# Shaping a minibinder against a ParB/Sulfiredoxin domain

The chemical problem at this site is how to bury small hydrophobic patches while satisfying the polar and charged groups that run between them. The target is a ParB/Sulfiredoxin domain-containing protein from Planctomycetota, and the binder has 83 residues. All structures and binding effects here, however plausible, are predictions rather than measurements.

Target sequence: MAGPIVVRVDPRALHLPTTRPEGADPAKLQRQIARFGRSSDGMPEIQETRGSDGHFMINDGVTRATRIAKLAPGDDVPAIIIAQSRHPVGMLRTIQEKLP

Starting binder: MSRRARRRARRKIARQARKVVREALRRYGPRLAAKLRRFGEKLVGEGEFYSDLSDEEIAEFLRRHVRRTARIDRESPEYFDDS

Predicted structure:
Amino acid sequence: MAGPIVVRVDPRALHLPTTRPEGADPAKLQRQIARFGRSSDGMPEIQETRGSDGHFMINDGVTRATRIAKLAPGDDVPAIIIAQSRHPVGMLRTIQEKLP
Amino acid sequence: MSRRARRRARRKIARQARKVVREALRRYGPRLAAKLRRFGEKLVGEGEFYSDLSDEEIAEFLRRHVRRTARIDRESPEYFDDS
Repeated sequence: MAGPIVVRVDPRALHLPTTRPEGADPAKLQRQIARFGRSSDGMPEIQETRGSDGHFMINDGVTRATRIAKLAPGDDVPAIIIAQSRHPVGMLRTIQEKLP
Repeated sequence: MSRRARRRARRKIARQARKVVREALRRYGPRLAAKLRRFGEKLVGEGEFYSDLSDEEIAEFLRRHVRRTARIDRESPEYFDDS
């Protein structure tokens, strides 16, 4: 398999991991908003897992995804697929569903 | 997934995470190693989604995460708000 491929994704559609079912930590989110606003310049790639249903679950980057989804809806974010699962992930809540 | 299968997946991830964290401690010091240990713990909690990955595949994506984490720490540490 080729090396990591960075893709652009709509953060609103990404599914939350089971370890973060309520979405972003409010304090971390407010600190990122204060520092970066709605800008994704230099933002590290969201790490994601592709489920068998073609949906994506976030492994790392829930706060980054939430910030852009909240402040710049419609903007894409950079992401990399770090794993593929034979299980679906679409039953998990999305970033959009848990926006503060 | 069965209880047995979940335990196997979690053990496999935990084993590889421990190896990678030890390497990160030696190479990058205790602060980055702690961040990587926490990432490994998250992956263990999500182990059912990784049950089909080999030990090698898990190790490789953990090593990629280490390199990425070290780069971010150098260049954009504000994204590591752990306080």

The binder's second helix lies against target Thr19, Met57 and Asn59. Its third helix faces target Glu45, Gln47 and Ile82, and its tail reaches target Phe36 and Pro44. Each round alters the parent sequence, meaning the best design so far.

## Round 1: M1Y/S51I/R68K

Binder Met1 and Ser51 only graze the target near His87, while binder Arg68 forms a salt bridge and a hydrogen bond with target Glu45 and rests on Ile80. The variant scores far below the parent sequence, with no reliable pose. Lysine keeps the charge but offers fewer hydrogen-bond donors; any of the three changes could be responsible.

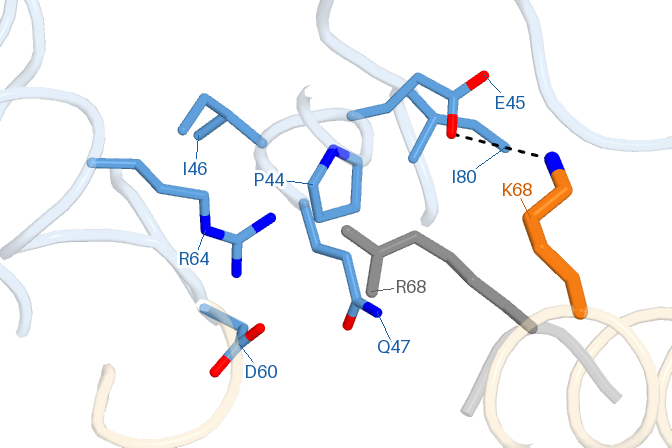
R68K near target Glu45, Gln47 and Ile80, with the old side chain gray, the new one orange and target residues blue. These views use one predicted model apiece and draw its polar contacts as dashes; the text goes by what most predictions agree on, which may be fewer bonds.

## Round 2: F61Q/S76I/E78K

Binder Phe61 covers target Ile82, Ser76 brushes target Gly42, and Glu78 lies against target Arg35 and Phe36. Computed binding goes down sharply, and the binder cannot be placed with confidence. Plausibly, glutamine gives up a hydrophobic contact while lysine brings positive charge toward an arginine.

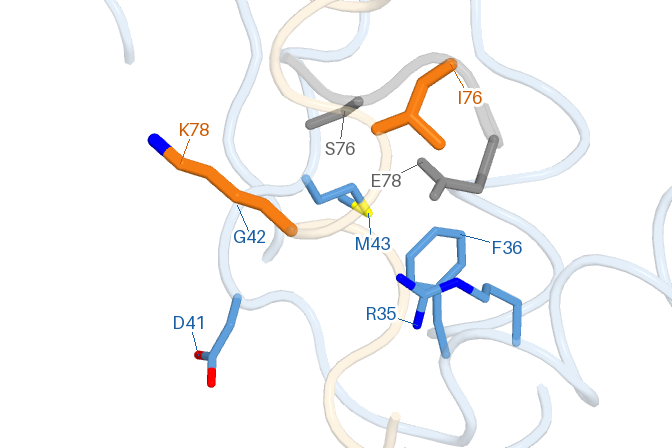
S76I and E78K, laid onto the parent pose, near target Arg35, Phe36 and Gly42.

## Round 3: I72A/Y79W/S83D

Binder Ile72 touches target Pro44, and Ser83 skims target Arg31. Binder Tyr79 nestles among target Gln32, Phe36, Met43, Pro44 and Arg64. The set is predicted to be very harmful, and no dependable pose emerges. Alanine may uncover the proline, and tryptophan may fit the neighboring pocket poorly.

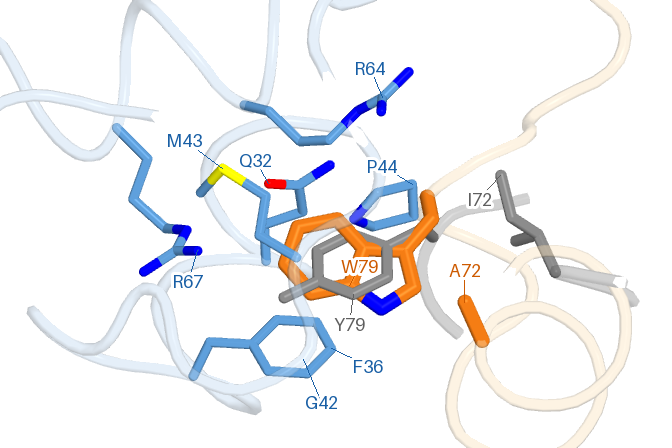
Y79W and I72A near target Phe36, Met43 and Pro44.

## Round 4: Y50Q/Y79L

Binder Tyr50 hydrogen-bonds to target Thr49 and Asn59 and leans on Ala83, while binder Tyr79 occupies the Phe36 pocket. Replacing both is predicted to destabilize the complex severely. The pose is uncertain, so the cost of losing each ring cannot be separated.

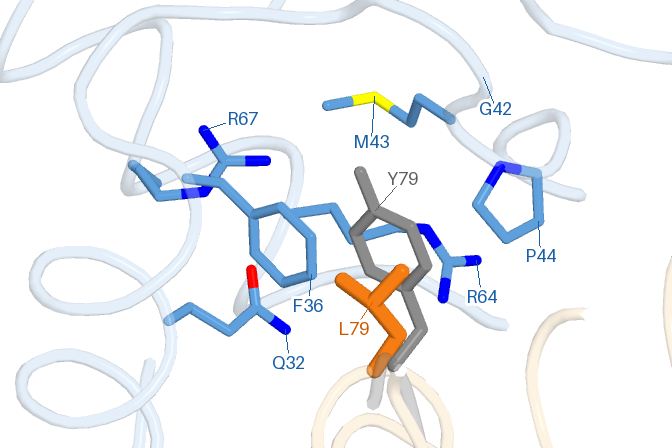
Y79L near target Phe36, Pro44 and Arg64.

## Round 5: F49I/L53A

Binder Phe49 sits among target Thr18, Met57, Ser85, His87 and Val89, its backbone bonded to Ser85. Binder Leu53 has no persistent target contact. Computed binding falls steeply, leaving no credible pose. Isoleucine probably cannot fill the space of a phenyl ring, though L53A might also weaken the binder's fold.

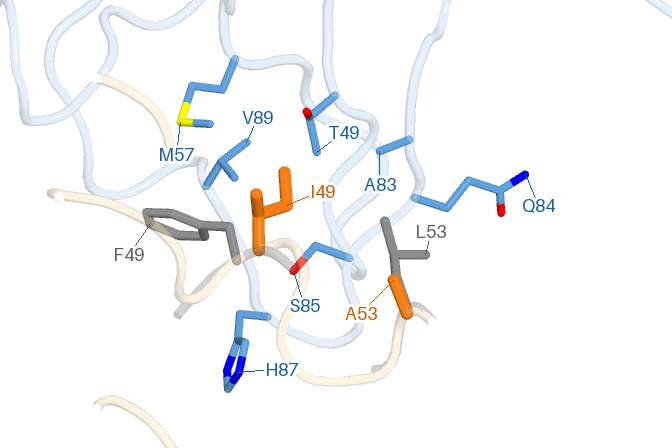
F49I and L53A, laid onto the parent pose, near target Met57, His87 and Val89.

## Round 6: E48L/Y50W/D81S

Binder Glu48 makes a backbone hydrogen bond to target His87, Tyr50 bridges target Thr49 and Asn59, and Asp81 touches target Lys28. This variant scores below the parent sequence. Leu48 hardly reaches His87, Trp50 moves onto target Ile82, and Ser81 makes a backbone bond to Lys28. Binder Phe49 loses its bond to target Ser85, suggesting that the bulkier ring displaces the helix end.

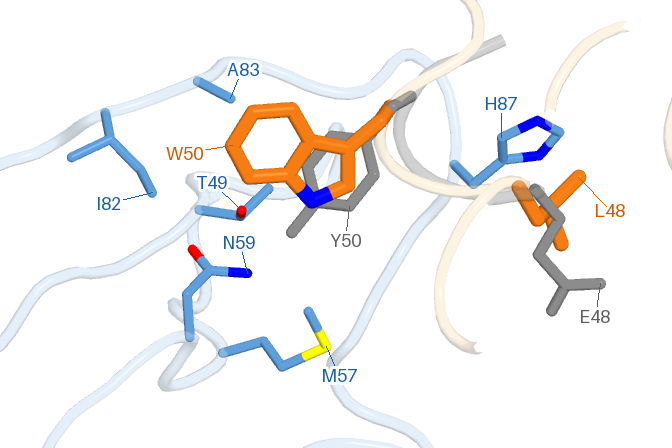
Y50W and E48L near target Asn59, Ile82 and His87.

## Round 7: Y50V/E78Q

Binder Tyr50 bonds to target Thr49 and Asn59, and binder Glu78 contacts target Arg35 and Phe36. The pair is predicted to be harmless but no improvement, so the parent sequence stays. Val50 keeps only target Ala83, while Gln78 retains Phe36 and makes a backbone bond to Arg35. Binder Glu46 picks up target Asn59, which may compensate for the missing hydroxyl.

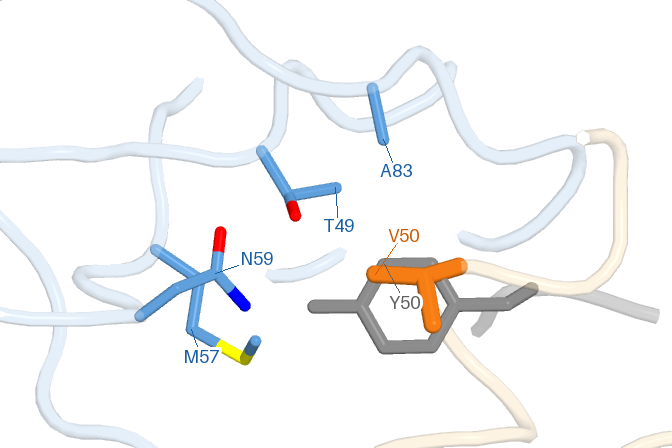
Y50V near target Thr49, Asn59 and Ala83.

## Round 8: E46Y/E48Y/Y50N

Binder Glu46 hydrogen-bonds to target Thr19 and lies against Pro17 and Met57. Binder Glu48 holds target His87, and Tyr50 holds Thr49 and Asn59. Computed binding goes down, and the placement is unreliable. Exchanging two carboxylates for rings may suit this arginine-rich target poorly.

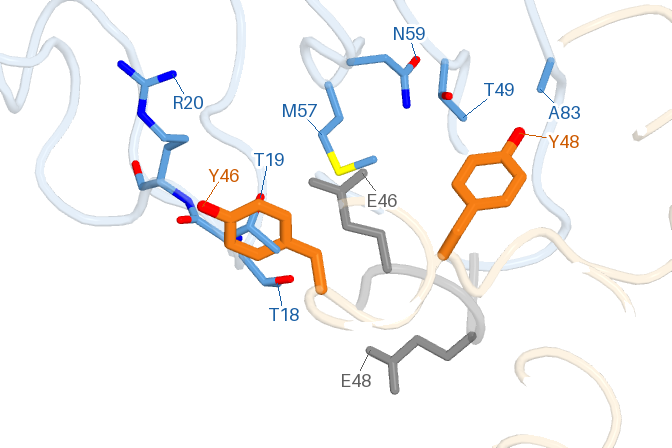
E46Y and E48Y, laid onto the parent pose, near target Thr19, Arg20 and Met57.

## Round 9: E46Q/D81E

Binder Glu46 bonds to target Thr19, and binder Asp81 sits beside target Lys28. These conservative changes are predicted to be very harmful, with no trustworthy pose. An amide is a weaker hydrogen-bond acceptor than a carboxylate, which could matter at Thr19, but the longer side chain at 81 may contribute.

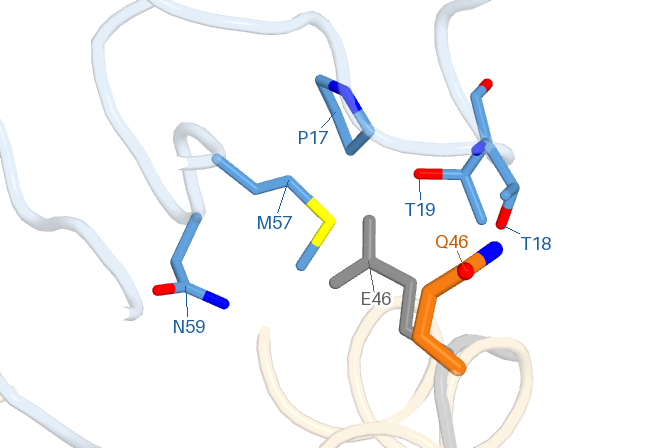
E46Q, laid onto the parent pose, near target Pro17, Thr19 and Met57.

## Round 10: H65T/Y79I

Binder His65 hydrogen-bonds to target Gln47, and binder Tyr79 fills the Phe36 pocket. Computed binding goes up markedly, and this becomes the parent sequence. Thr65 keeps the Gln47 bond, while Ile79 touches target Phe36, Pro44 and Arg64. Binder Phe39 and Arg68 now reach Gln47, and binder Arg64 meets target Ile82. The smaller side chains may let the helices settle differently, though neither change is tested alone.

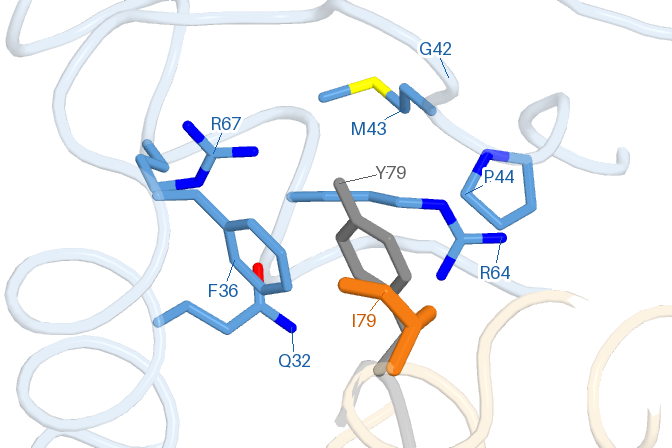
Y79I near target Phe36, Pro44 and Arg64.

## Round 11: F39L/E46D/F49Y

Binder Phe39 rests on target Gln47 and Asn59, Glu46 bonds to target Thr19, and Phe49 fills the Met57 pocket, now reaching Leu92. The variant scores far below the parent sequence and has no convincing pose. Aspartate may fall short of Thr19, and tyrosine would push a hydroxyl into largely nonpolar surroundings.

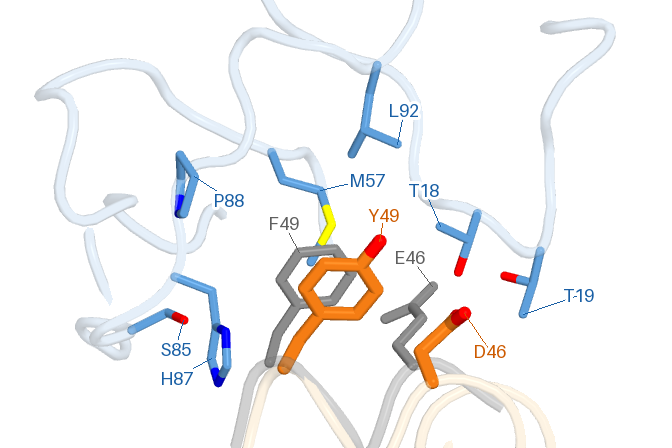
F49Y and E46D, laid onto the parent pose, near target Thr19, Met57 and Leu92.

## Round 12: R71E/I79Y

Binder Arg71 forms a salt bridge with target Glu45, and binder Ile79 sits against target Phe36, Pro44 and Arg64. Together the changes are predicted to destabilize the complex. Glu71 makes no lasting contact, whereas Tyr79 refills the pocket and bonds to target Arg67. Reversing the charge opposite Glu45 is the likelier culprit.

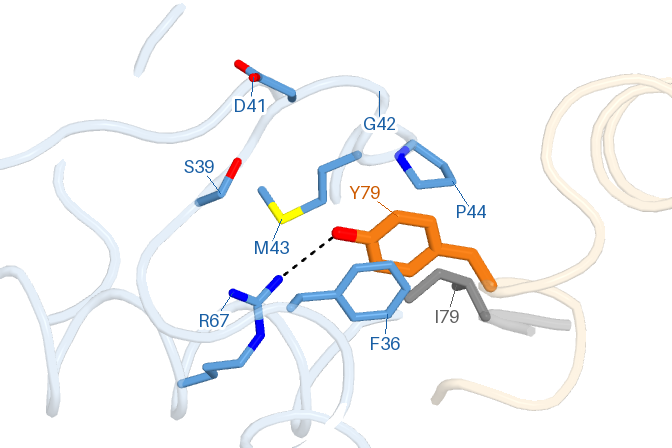
I79Y near target Phe36, Pro44 and Arg67.

## Round 13: F61H/R71Y

Binder Phe61 covers target Ile82 and Ala83, and binder Arg71 pairs with target Glu45. Computed binding drops heavily, and the pose is unresolved. Histidine is a more polar cover for that patch and tyrosine cannot form the salt bridge, so both may contribute.

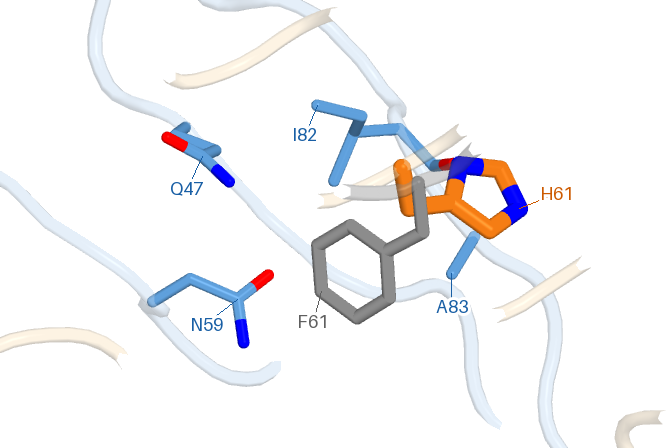
F61H, laid onto the parent pose, near target Ile82 and Ala83.

## Round 14: T69S/I79Y

Binder Thr69 has no regular target partner, and Ile79 occupies the Phe36 pocket. The pair is predicted to be helpful and is carried forward. Ser69 also stays off the target, while Tyr79 adds target Met43 and a hydrogen bond to Arg67. Binder Arg64 and Ser76 gain bonds to the target backbone, although Thr65 loses its bond to target Gln47. The same tyrosine appears in round 12, which supports blaming R71E there, but serine may have an indirect role here.

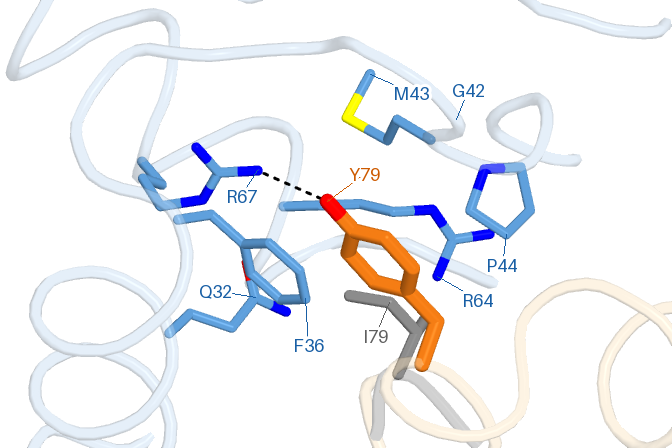
I79Y near target Phe36, Met43 and Arg67.

## Round 15: F39H/E46L/F49M

Binder Phe39 touches target Asn59, Glu46 bonds to target Thr19, and Phe49 spans the pocket from Thr18 to Leu92. The result scores well below the parent sequence, by a wide margin. His39 makes only glancing contacts, Leu46 touches Thr19 without a hydrogen bond, and Met49 loses Thr18, Val89 and Leu92. Thinner packing and the missing bond probably add up.

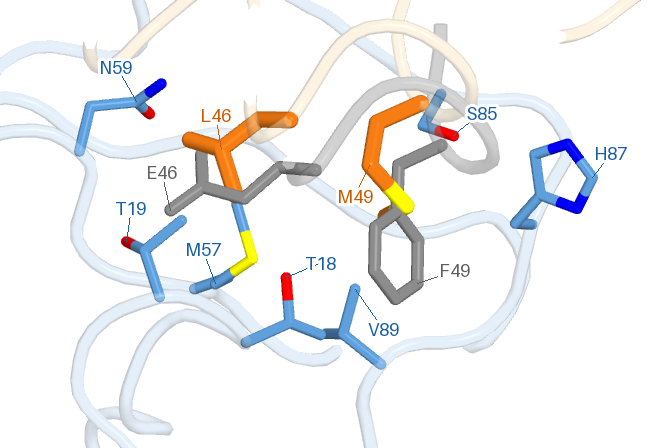
F49M and E46L near target Thr19, Met57 and His87.

## Round 16: L36A/K42R

Binder Leu36 makes no sustained target contact, and binder Lys42 lies near the like charge of target Arg20. Computed binding is essentially unchanged, and the parent sequence is retained. Ala36 stays clear of the target, and Arg42 presumably preserves the same repulsion.

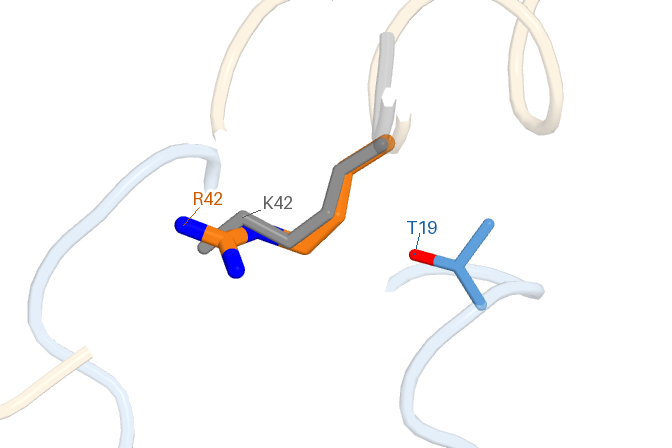
K42R near target Thr19.

## Round 17: F49S/F61Q

Binder Phe49 fills the target's Met57 pocket, and binder Phe61 covers target Ile82 and Ala83. Removing both rings is predicted to destabilize the complex greatly. Ser49 keeps only the backbone bond to target Ser85, and Gln61 scarcely meets Ile82. That bond apparently cannot make up for the lost hydrophobic burial.

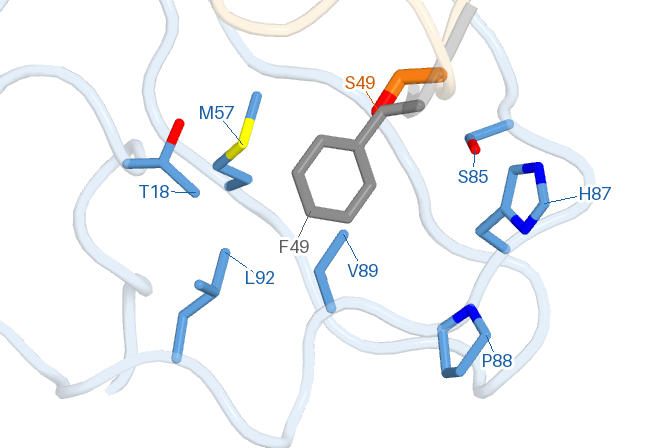
F49S near target Met57, Ser85 and Val89.

## Round 18: F61Y/R64S/Y79K

Binder Phe61 lies on target Ile82 and Ala83, binder Arg64 bonds to the Ile82 backbone, and binder Tyr79 bonds to target Arg67. Computed binding goes down a long way. Tyr61 preserves its packing, but Ser64 loses contact, and Lys79 trades Arg67 for the backbone of target Asp41. The lost bonds and a positive charge near the target's arginines look more costly than the added hydroxyl.

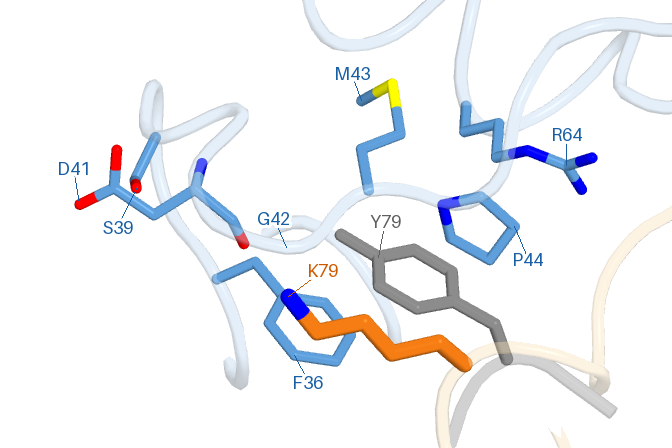
Y79K near target Phe36, Asp41 and Arg64.

## Round 19: R27T/T65H/R68A

Binder Arg27, in the first helix, makes no steady contact, and Thr65 only grazes target Gln47 and Ile82. Binder Arg68 pairs with target Glu45 and rests on Gln47 and Ile80. The combination is predicted to stabilize the complex and becomes the parent sequence.

Thr27 remains off the interface, His65 bonds to target Gln47 and touches Asp60, and Ala68 keeps only Gln47. Binder Lys35 gains a salt bridge to target Asp60. Alanine may make room for the histidine while binder Arg71 still serves Glu45. The salt bridge at 68 is thus dispensable in this setting, leaving round 1 unexplained.

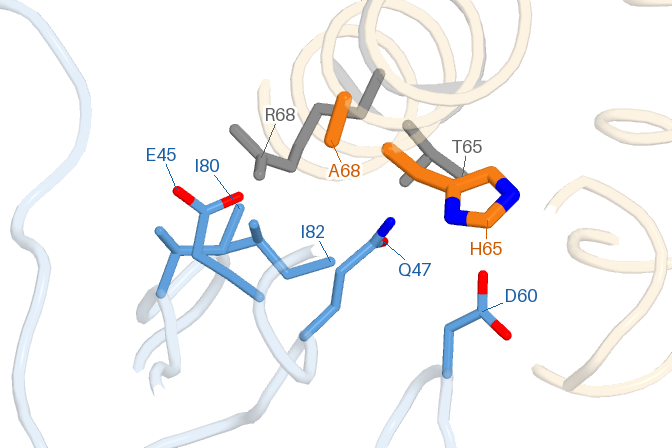
R68A and T65H near target Glu45, Gln47 and Asp60.

## The resulting design

The best design is the one from round 19, which scores far above the start and has a confidently modelled interface. Positions 65 and 79 have returned to their original residues, leaving R27T/R68A/T69S. Only Ala68 among these touches the target, so direct contacts explain the predicted gain only in part.

Final binder: MSRRARRRARRKIARQARKVVREALRTYGPRLAAKLRRFGEKLVGEGEFYSDLSDEEIAEFLRRHVRASARIDRESPEYFDDS

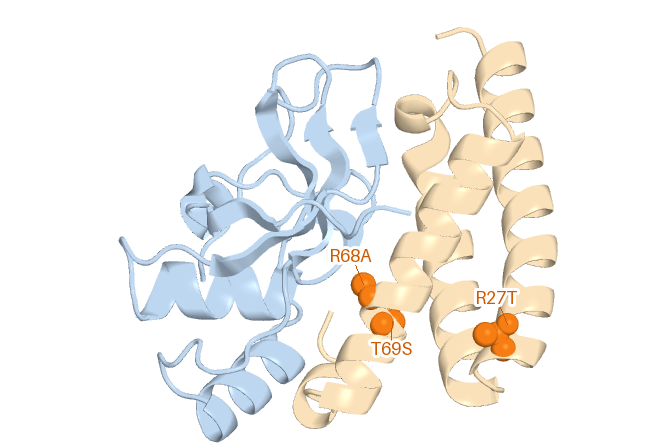
The final complex, with the target pale blue, the binder pale orange and side chains that differ from the start as orange spheres.

## What this target wants

The predictions favor phenylalanine at binder position 49, against target Met57, Val89 and Leu92, and at 61, over target Ile82 and Ala83. Every variant replacing either scores far lower, although each carries other changes too. At binder position 79 they favor tyrosine, which packs against target Phe36 and Pro44 and bonds to Arg67. Isoleucine also works there, while variants with leucine, tryptophan or lysine fare badly.

Around these anchors, the favored polar pairs are binder Glu46 with target Thr19, binder Arg71 with target Glu45, binder His65 with target Gln47, and binder Arg64 with the target's Ile82 backbone. Binder position 68 can be small, and position 50 accepts valine as well as tyrosine in the one pairing tried. The models argue against shrinking the phenylalanines or making them polar, altering Glu46, setting an acid opposite target Glu45, and adding positive charge to the tail where it meets the target's arginines.